Q: How can a binder cover a patch of greasy and aromatic side chains that is bordered by charges? The target is a CID domain-containing protein from flowering plants (Mesangiospermae).

Target: MSNEVFDGPALAEKLSKLNNSQQSIESLSRWCISCRKKAKPIVETWDKFFNSSQREQRISFLYLANDILQNSRRKGSEFVNEFWKVLPGALKLVYENGDEHGKKVATRLVGSLLFCQLPSPSSCLYTSD

Starting minibinder: PSEEEIERAMEEILEEAKRKEEAGMSPEAIREALQEGLERFIEKYGADAIEELLHEIWFYLNQ

Here is the predicted structure of the unmutated complex.
């Protein structure tokens, strides 16, 4: 586990191989969360690769961001503070450029972020299936 | 859409989800209701509504 040193090239390689499988998303999410003190460069790299990715890859990036946010929330706000700068625009972009599937995914993730980020006993109703 | 319209729509969506939760509905049913509410909201106000809604929520939560 790389606890104090951000390995940008390692992240870049992992992002290039990211896919929609639950294992792929969860594995990279755990890696990012283990490095949460480096949330800023992690999210900046995510944003750079998201914006250069094709439509299907962007969906995987959104799932990753959501998983990171849901699973890092109890450990600190580092990822929330960085993702809020980029994720609203990313979701809008996927919605605008998506087919029916992309629009449904974007809308679902908006709901997940909205409901799971609010202070409430029910705020985590959006658990990953 | 004005900030007031977005706030009102958000409150309505969350209130409906909360009512279903209080009625003991399954997480899946609550998620479906949220999905439907958000779909209607975004269709009415366009994709800009996504960004505006999330910016407002993020600002409020500040976590």
């Amino acid at each position: 586990m790389s606890n104090e040193v951000f390995d940008g090239p390692a992240l870049a390689e992992k992002l290039s191989k990211l896919n929609n499988s639950q294992q792929s998303i969860e594995s990279l999410s755990r890696w990012c969360i283990s490095c949460r003190k480096k949330a800023k460069p992690i999210v900046e790299t995510w944003d750079k690769f998201f914006n250069s990715s094709q439509r299907e890859q962007r969906i995987s990036f959104l799932y990753l961001a959501n998983d990171i946010l849901q699973n890092s929330r109890r450990k600190g706000s580092e990822f929330v503070n960085e993702f809020w700068k980029v994720l609203p625009g990313a979701l809008k972009l996927v919605y605008e450029n998506g087919d029916e599937h992309g629009k449904k995914v974007a809308t679902r993730l908006v709901g997940s972020l909205l409901f799971c980020q609010l202070p409430s006993p029910s705020s985590c109703l959006y658990t990953s299936d | 859409p004005s900030e007031e319209e977005i706030e009102r729509a958000m409150e309505e969506i969350l209130e409906e989800a909360k009512r279903k939760e209080e009625a003991g509905m399954s997480p899946e049913a609550i998620r479906e209701a949220l999905q439907e509410g958000l779909e209607r909201f975004i269709e009415k106000y366009g994709a800009d509504a996504i960004e505006e809604l999330l910016h407002e929520i993020w600002f409020y939560l500040n976590q």

A: The binder lays three helices against a mostly helical site, where oily groups offer packing and charges offer ion pairs. All structures and binding changes here are computed, not measured. Residues numbered 69 and above are the target's; lower numbers are the binder's. Each trial edits the best design so far, the incumbent.

Q: Is the binder improved by L to F at position 53?

A: It appears not; predicted binding worsens. In helix 3, L53 only grazes target V110, while F53 rests against L114. The contacts do not explain the loss.

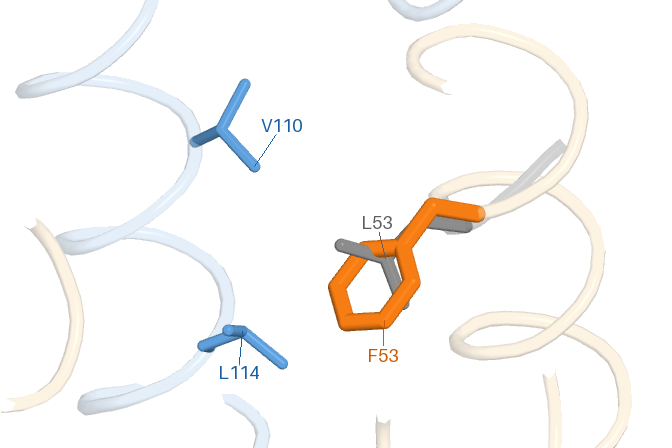
L to F at position 53 near V110 and L114, with the old side chain gray, the new orange and target residues blue. Each close-up shows one of several predicted models, with close polar atoms joined by dashes; the discussion ignores those that don't recur across predictions.

Q: Is I to F at position 50, with L to F at position 54, a gain or a loss?

A: A predicted loss. F50 adds V110, and F54 trades V110 for W84, L87 and L91, but binder E51 loses its salt bridge to K92. The rings may shift helix 3 unfavorably.

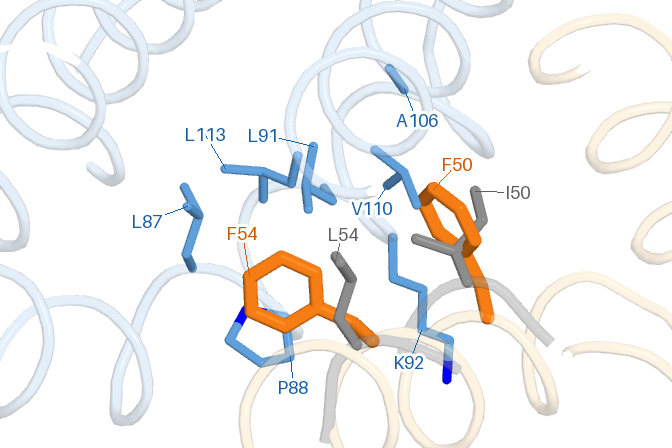
I to F at position 50 and L to F at position 54, near L87, P88, L91 and K92.

Q: E to N at position 51, with L to I at position 54, would impair recognition. True?

A: True, predicted recognition is badly impaired. Short, neutral N51 keeps P88 but loses the K92 salt bridge, while I54 exchanges L113 for L91. The missing ion pair is a plausible cause, though not isolated.

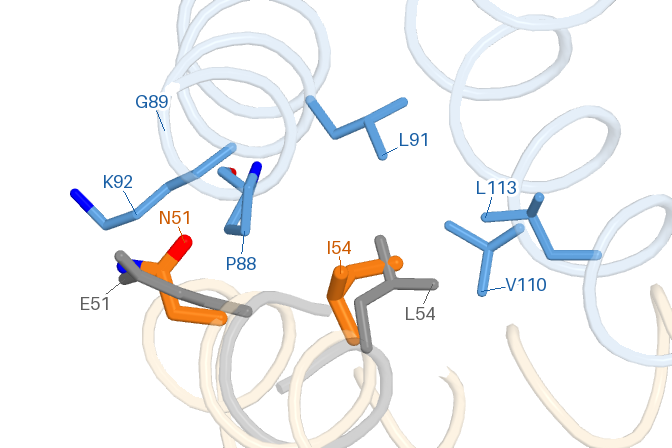
E to N at position 51 and L to I at position 54, near P88, L91, K92 and L113.

Q: How does I to W at position 42, with L to V at position 53, change binding?

A: It erodes modelled binding. In helix 2, W42 keeps Y95, adds V110 and hydrogen-bonds to T107; V53 still just brushes V110. These contacts leave the decline unexplained.

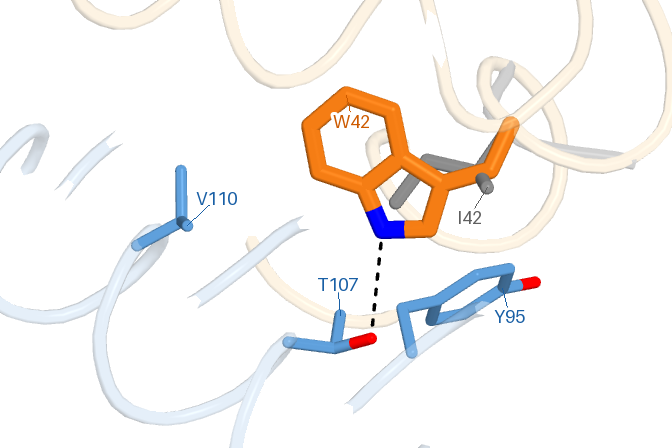
I to W at position 42, near Y95, T107 and V110.

Q: Would you expect M to R at position 10, with W to F at position 58, to help engagement?

A: Yes, it should help, and this becomes the incumbent. In helix 1, R10 trades packing against L114 for a hydrogen bond to Q117. F58 keeps L69 and W84, leaves L113, and gains V80, F83, L87 and P88. The smaller ring may fit this hydrophobic cluster better, though either edit could be responsible.

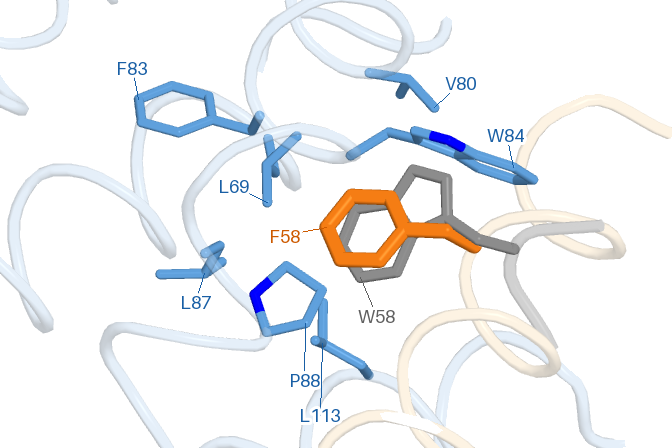
W to F at position 58, near L69, F83, W84, L87 and L113.

Q: Is the binder improved by L to H at position 38?

A: It appears not; predicted binding worsens sharply. L38 in helix 2 lies against V110 and L114, whereas H38 touches T107 and V110. A polar ring probably suits this oily spot poorly.

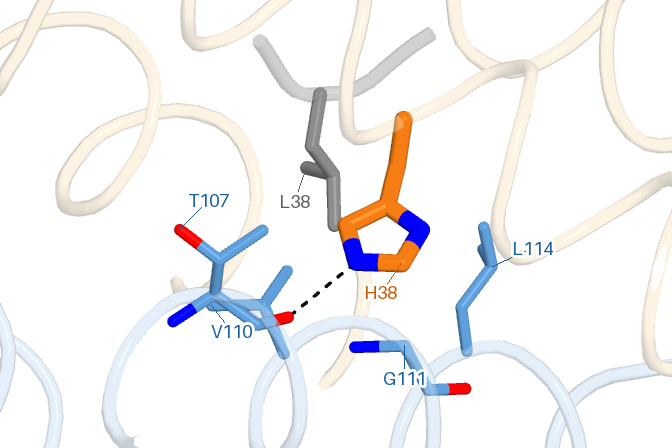
L to H at position 38, near T107, V110 and L114.

Q: Is L to T at position 14, with Y to R at position 60, a gain or a loss?

A: Seemingly neither, so the incumbent stays. Smaller T14 keeps L118 but loses L114 and Q117, while R60 settles against Q117, which Y60 hardly reaches. The effects may offset each other.

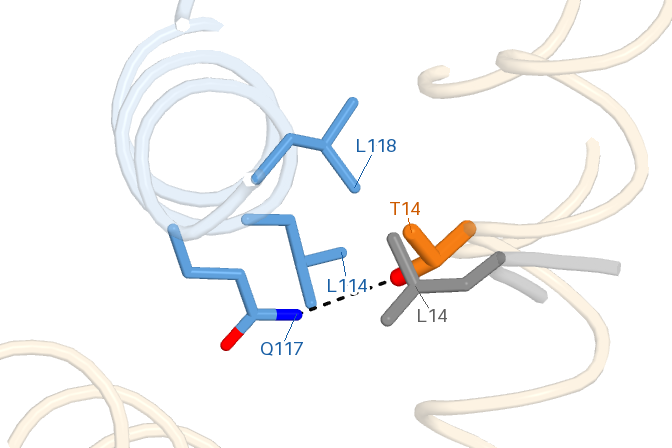
L to T at position 14, near L114, Q117 and L118.

Q: I to M at position 50 would impair recognition. True?

A: Not true; predicted recognition improves, and M50 is carried forward. I50 contacts Y95 in the incumbent, and M50 reaches K92 too. A flexible, unbranched chain may fit better between the tyrosine ring and the lysine's carbon stem.

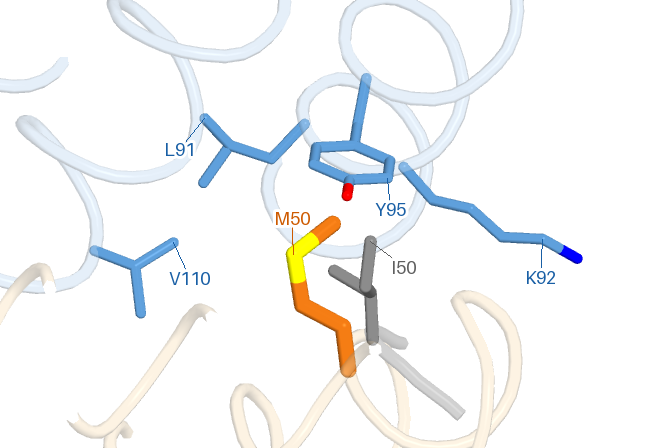
I to M at position 50, near L91, K92 and Y95.

Q: How does E to M at position 21, with A to E at position 47, change binding?

A: It leaves predicted binding about as is, and neither is kept. E21 skims S120, whereas M21 meets loop residue P119. E47 retains Y95 and E96 but brings its charge near E96, so repulsion may cancel a packing gain.

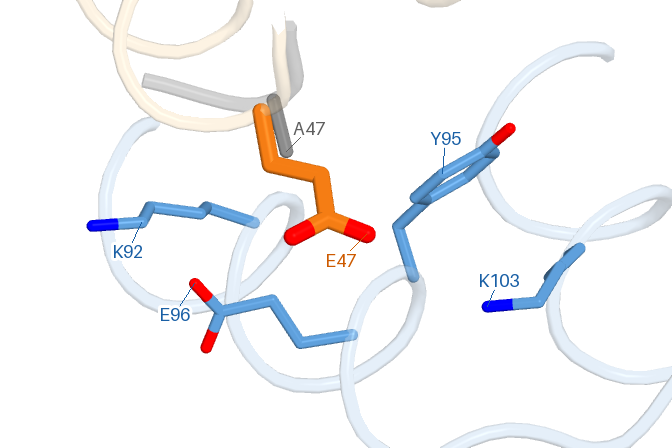
A to E at position 47, near K92, Y95 and E96.

Q: Would you expect I to F at position 30, with E to Q at position 51, to help?

A: No, it should hinder engagement greatly. F30 keeps the contact with F115. Q51 still lies against P88 and K92 but cannot form the salt bridge, which again suggests that the charge matters.

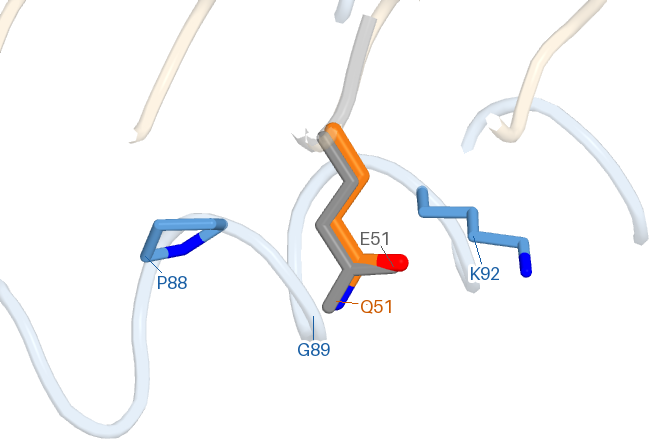
E to Q at position 51, near P88, G89 and K92.

Q: Is the binder improved by N to R at position 62?

A: It appears not; predicted binding hardly changes, and N62 stays. Both residues hydrogen-bond to N81. Arginine adds packing with V80 and W84, perhaps worth little at the flexible chain end.

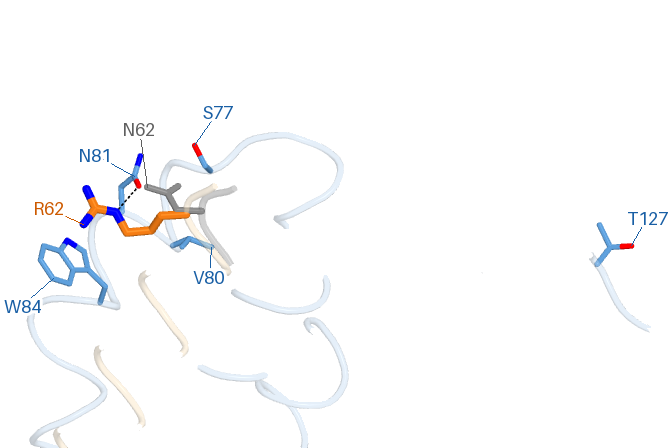
N to R at position 62, near V80, N81 and W84.

Q: Is Q to E at position 35 a gain or a loss?

A: A predicted wash, so it is not kept. In helix 2, Q35 hydrogen-bonds to T107 and the K104 backbone. E35 exchanges these for a K104 salt bridge while staying against R108, apparently an even trade.

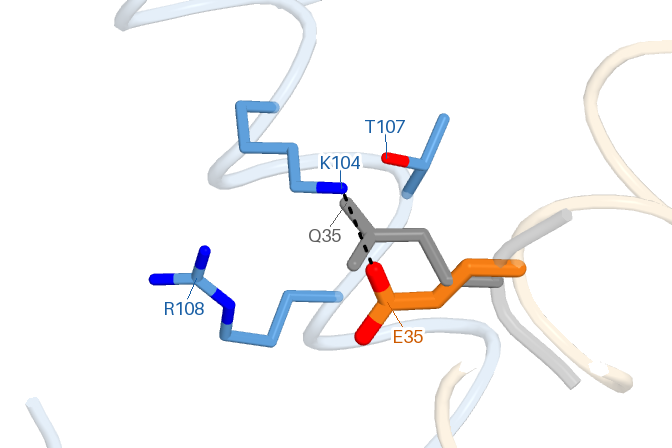
Q to E at position 35, near K104, T107 and R108.

Q: I to L at position 30, with E to D at position 51, would impair recognition. True?

A: True, predicted recognition is impaired. L30 preserves the F115 contact. D51 keeps the negative charge but scarcely reaches P88 or K92, and the salt bridge disappears. Length seems to matter as well as charge.

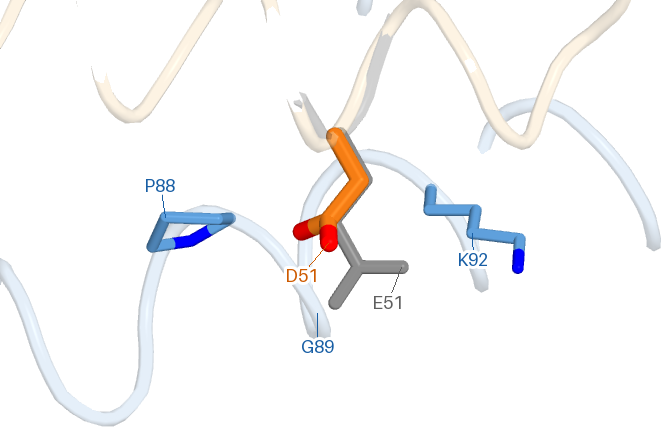
E to D at position 51, near P88, G89 and K92.

Q: How do E to M at position 21, Q to E at position 35 and H to Y at position 55 together change binding?

A: They boost predicted binding and join the incumbent. M21 meets P119, E35 now pairs with both K104 and R108, and Y55 covers W84 and P88 as H55 does. Earlier trials containing M21 or E35 come out level, hinting at the larger ring or the combination, but Y55 is never tried alone.

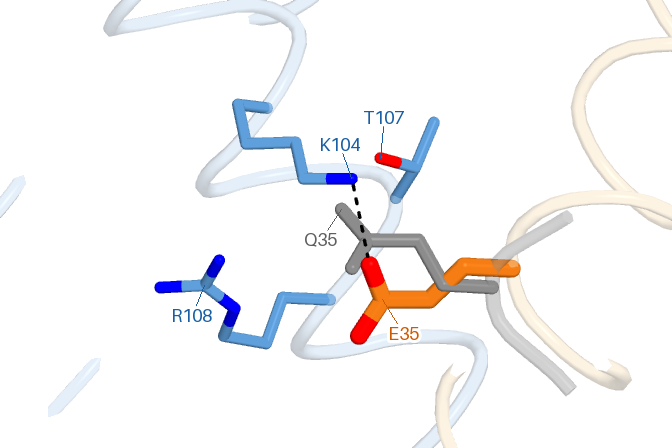
Q to E at position 35, with target K104, T107 and R108.

Q: Would you expect I to Y at position 30, with L to I at position 34, to help?

A: No, modelled engagement seems unaffected, and the incumbent stands. Both positions keep F115; Y30 adds L118, and I34 retains L114 and adds G111. This patch seems to tolerate different hydrophobic shapes.

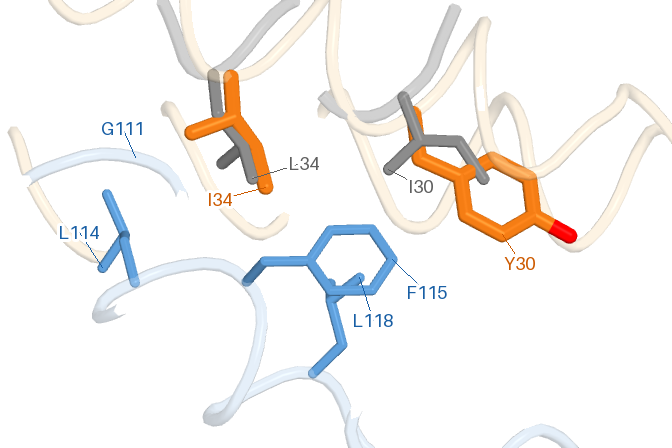
I to Y at position 30 and L to I at position 34, near G111, L114, F115 and L118.

Q: Is the binder improved by E to Q at position 35 with F to W at position 58?

A: It appears not; predicted binding falls steeply. Q35 replaces the salt bridges with hydrogen bonds. W58 loses P88, despite gaining L113 and a hydrogen bond to the V80 backbone. Since the earlier lone exchange at 35 is neutral, suspicion falls mainly on tryptophan's bulk, without proof.

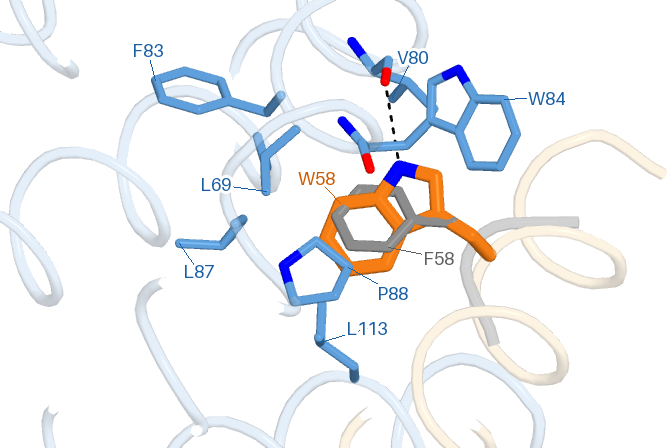
F to W at position 58, near V80, W84, P88 and L113.

Q: Is M to Q at position 21, with N to R at position 62, a gain or a loss?

A: Seemingly neither, so the incumbent remains. Q21 only skirts the loop where M21 meets P119, and R62 adds W84 while retaining V80 and N81. Both positions seem forgiving.

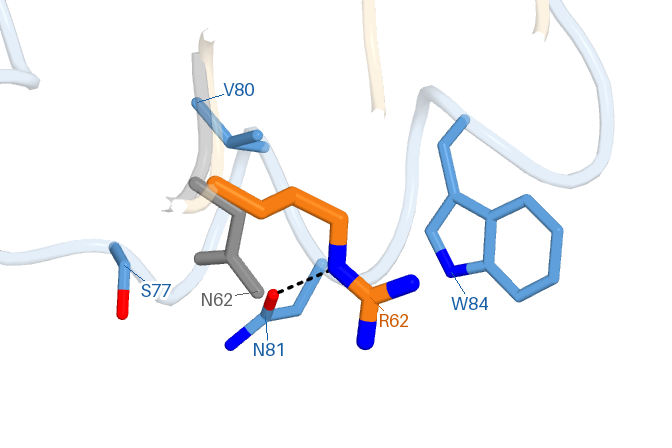
N to R at position 62, with target S77, V80, N81 and W84.

Q: Which design is best overall, and what does this target want?

A: The best carries R10, M21, E35, M50, Y55 and F58. It is predicted to bind far better than the start, with a confidently modelled interface.

Final design: PSEEEIERAREEILEEAKRKMEAGMSPEAIREALEEGLERFIEKYGADAMEELLYEIFFYLNQ

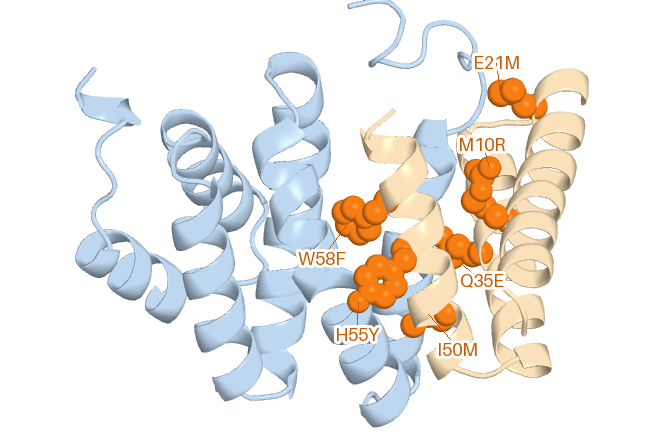
The whole final complex, with the target pale blue, the binder pale orange and side chains that differ from the start as orange spheres.

The predictions favor a hydrophobic center: leucine at binder position 38 against target V110 and L114, and flexible methionine at 50 against K92 and Y95. With less certainty, since these edits come in groups, they favor phenylalanine at 58 among L69, F83 and W84, tyrosine at 55 over W84 and P88, and leucine at 54. At the border, they favor glutamate at 51, long and charged enough to pair with K92, while E35 complements K104 and R108, and R10 reaches Q117.

They argue against histidine at 38 and phenylalanine at 53, and probably against shortening or neutralizing 51, tryptophan at 58, and added bulk at 42 or 54. Extra contact alone is no guarantee of better predicted binding.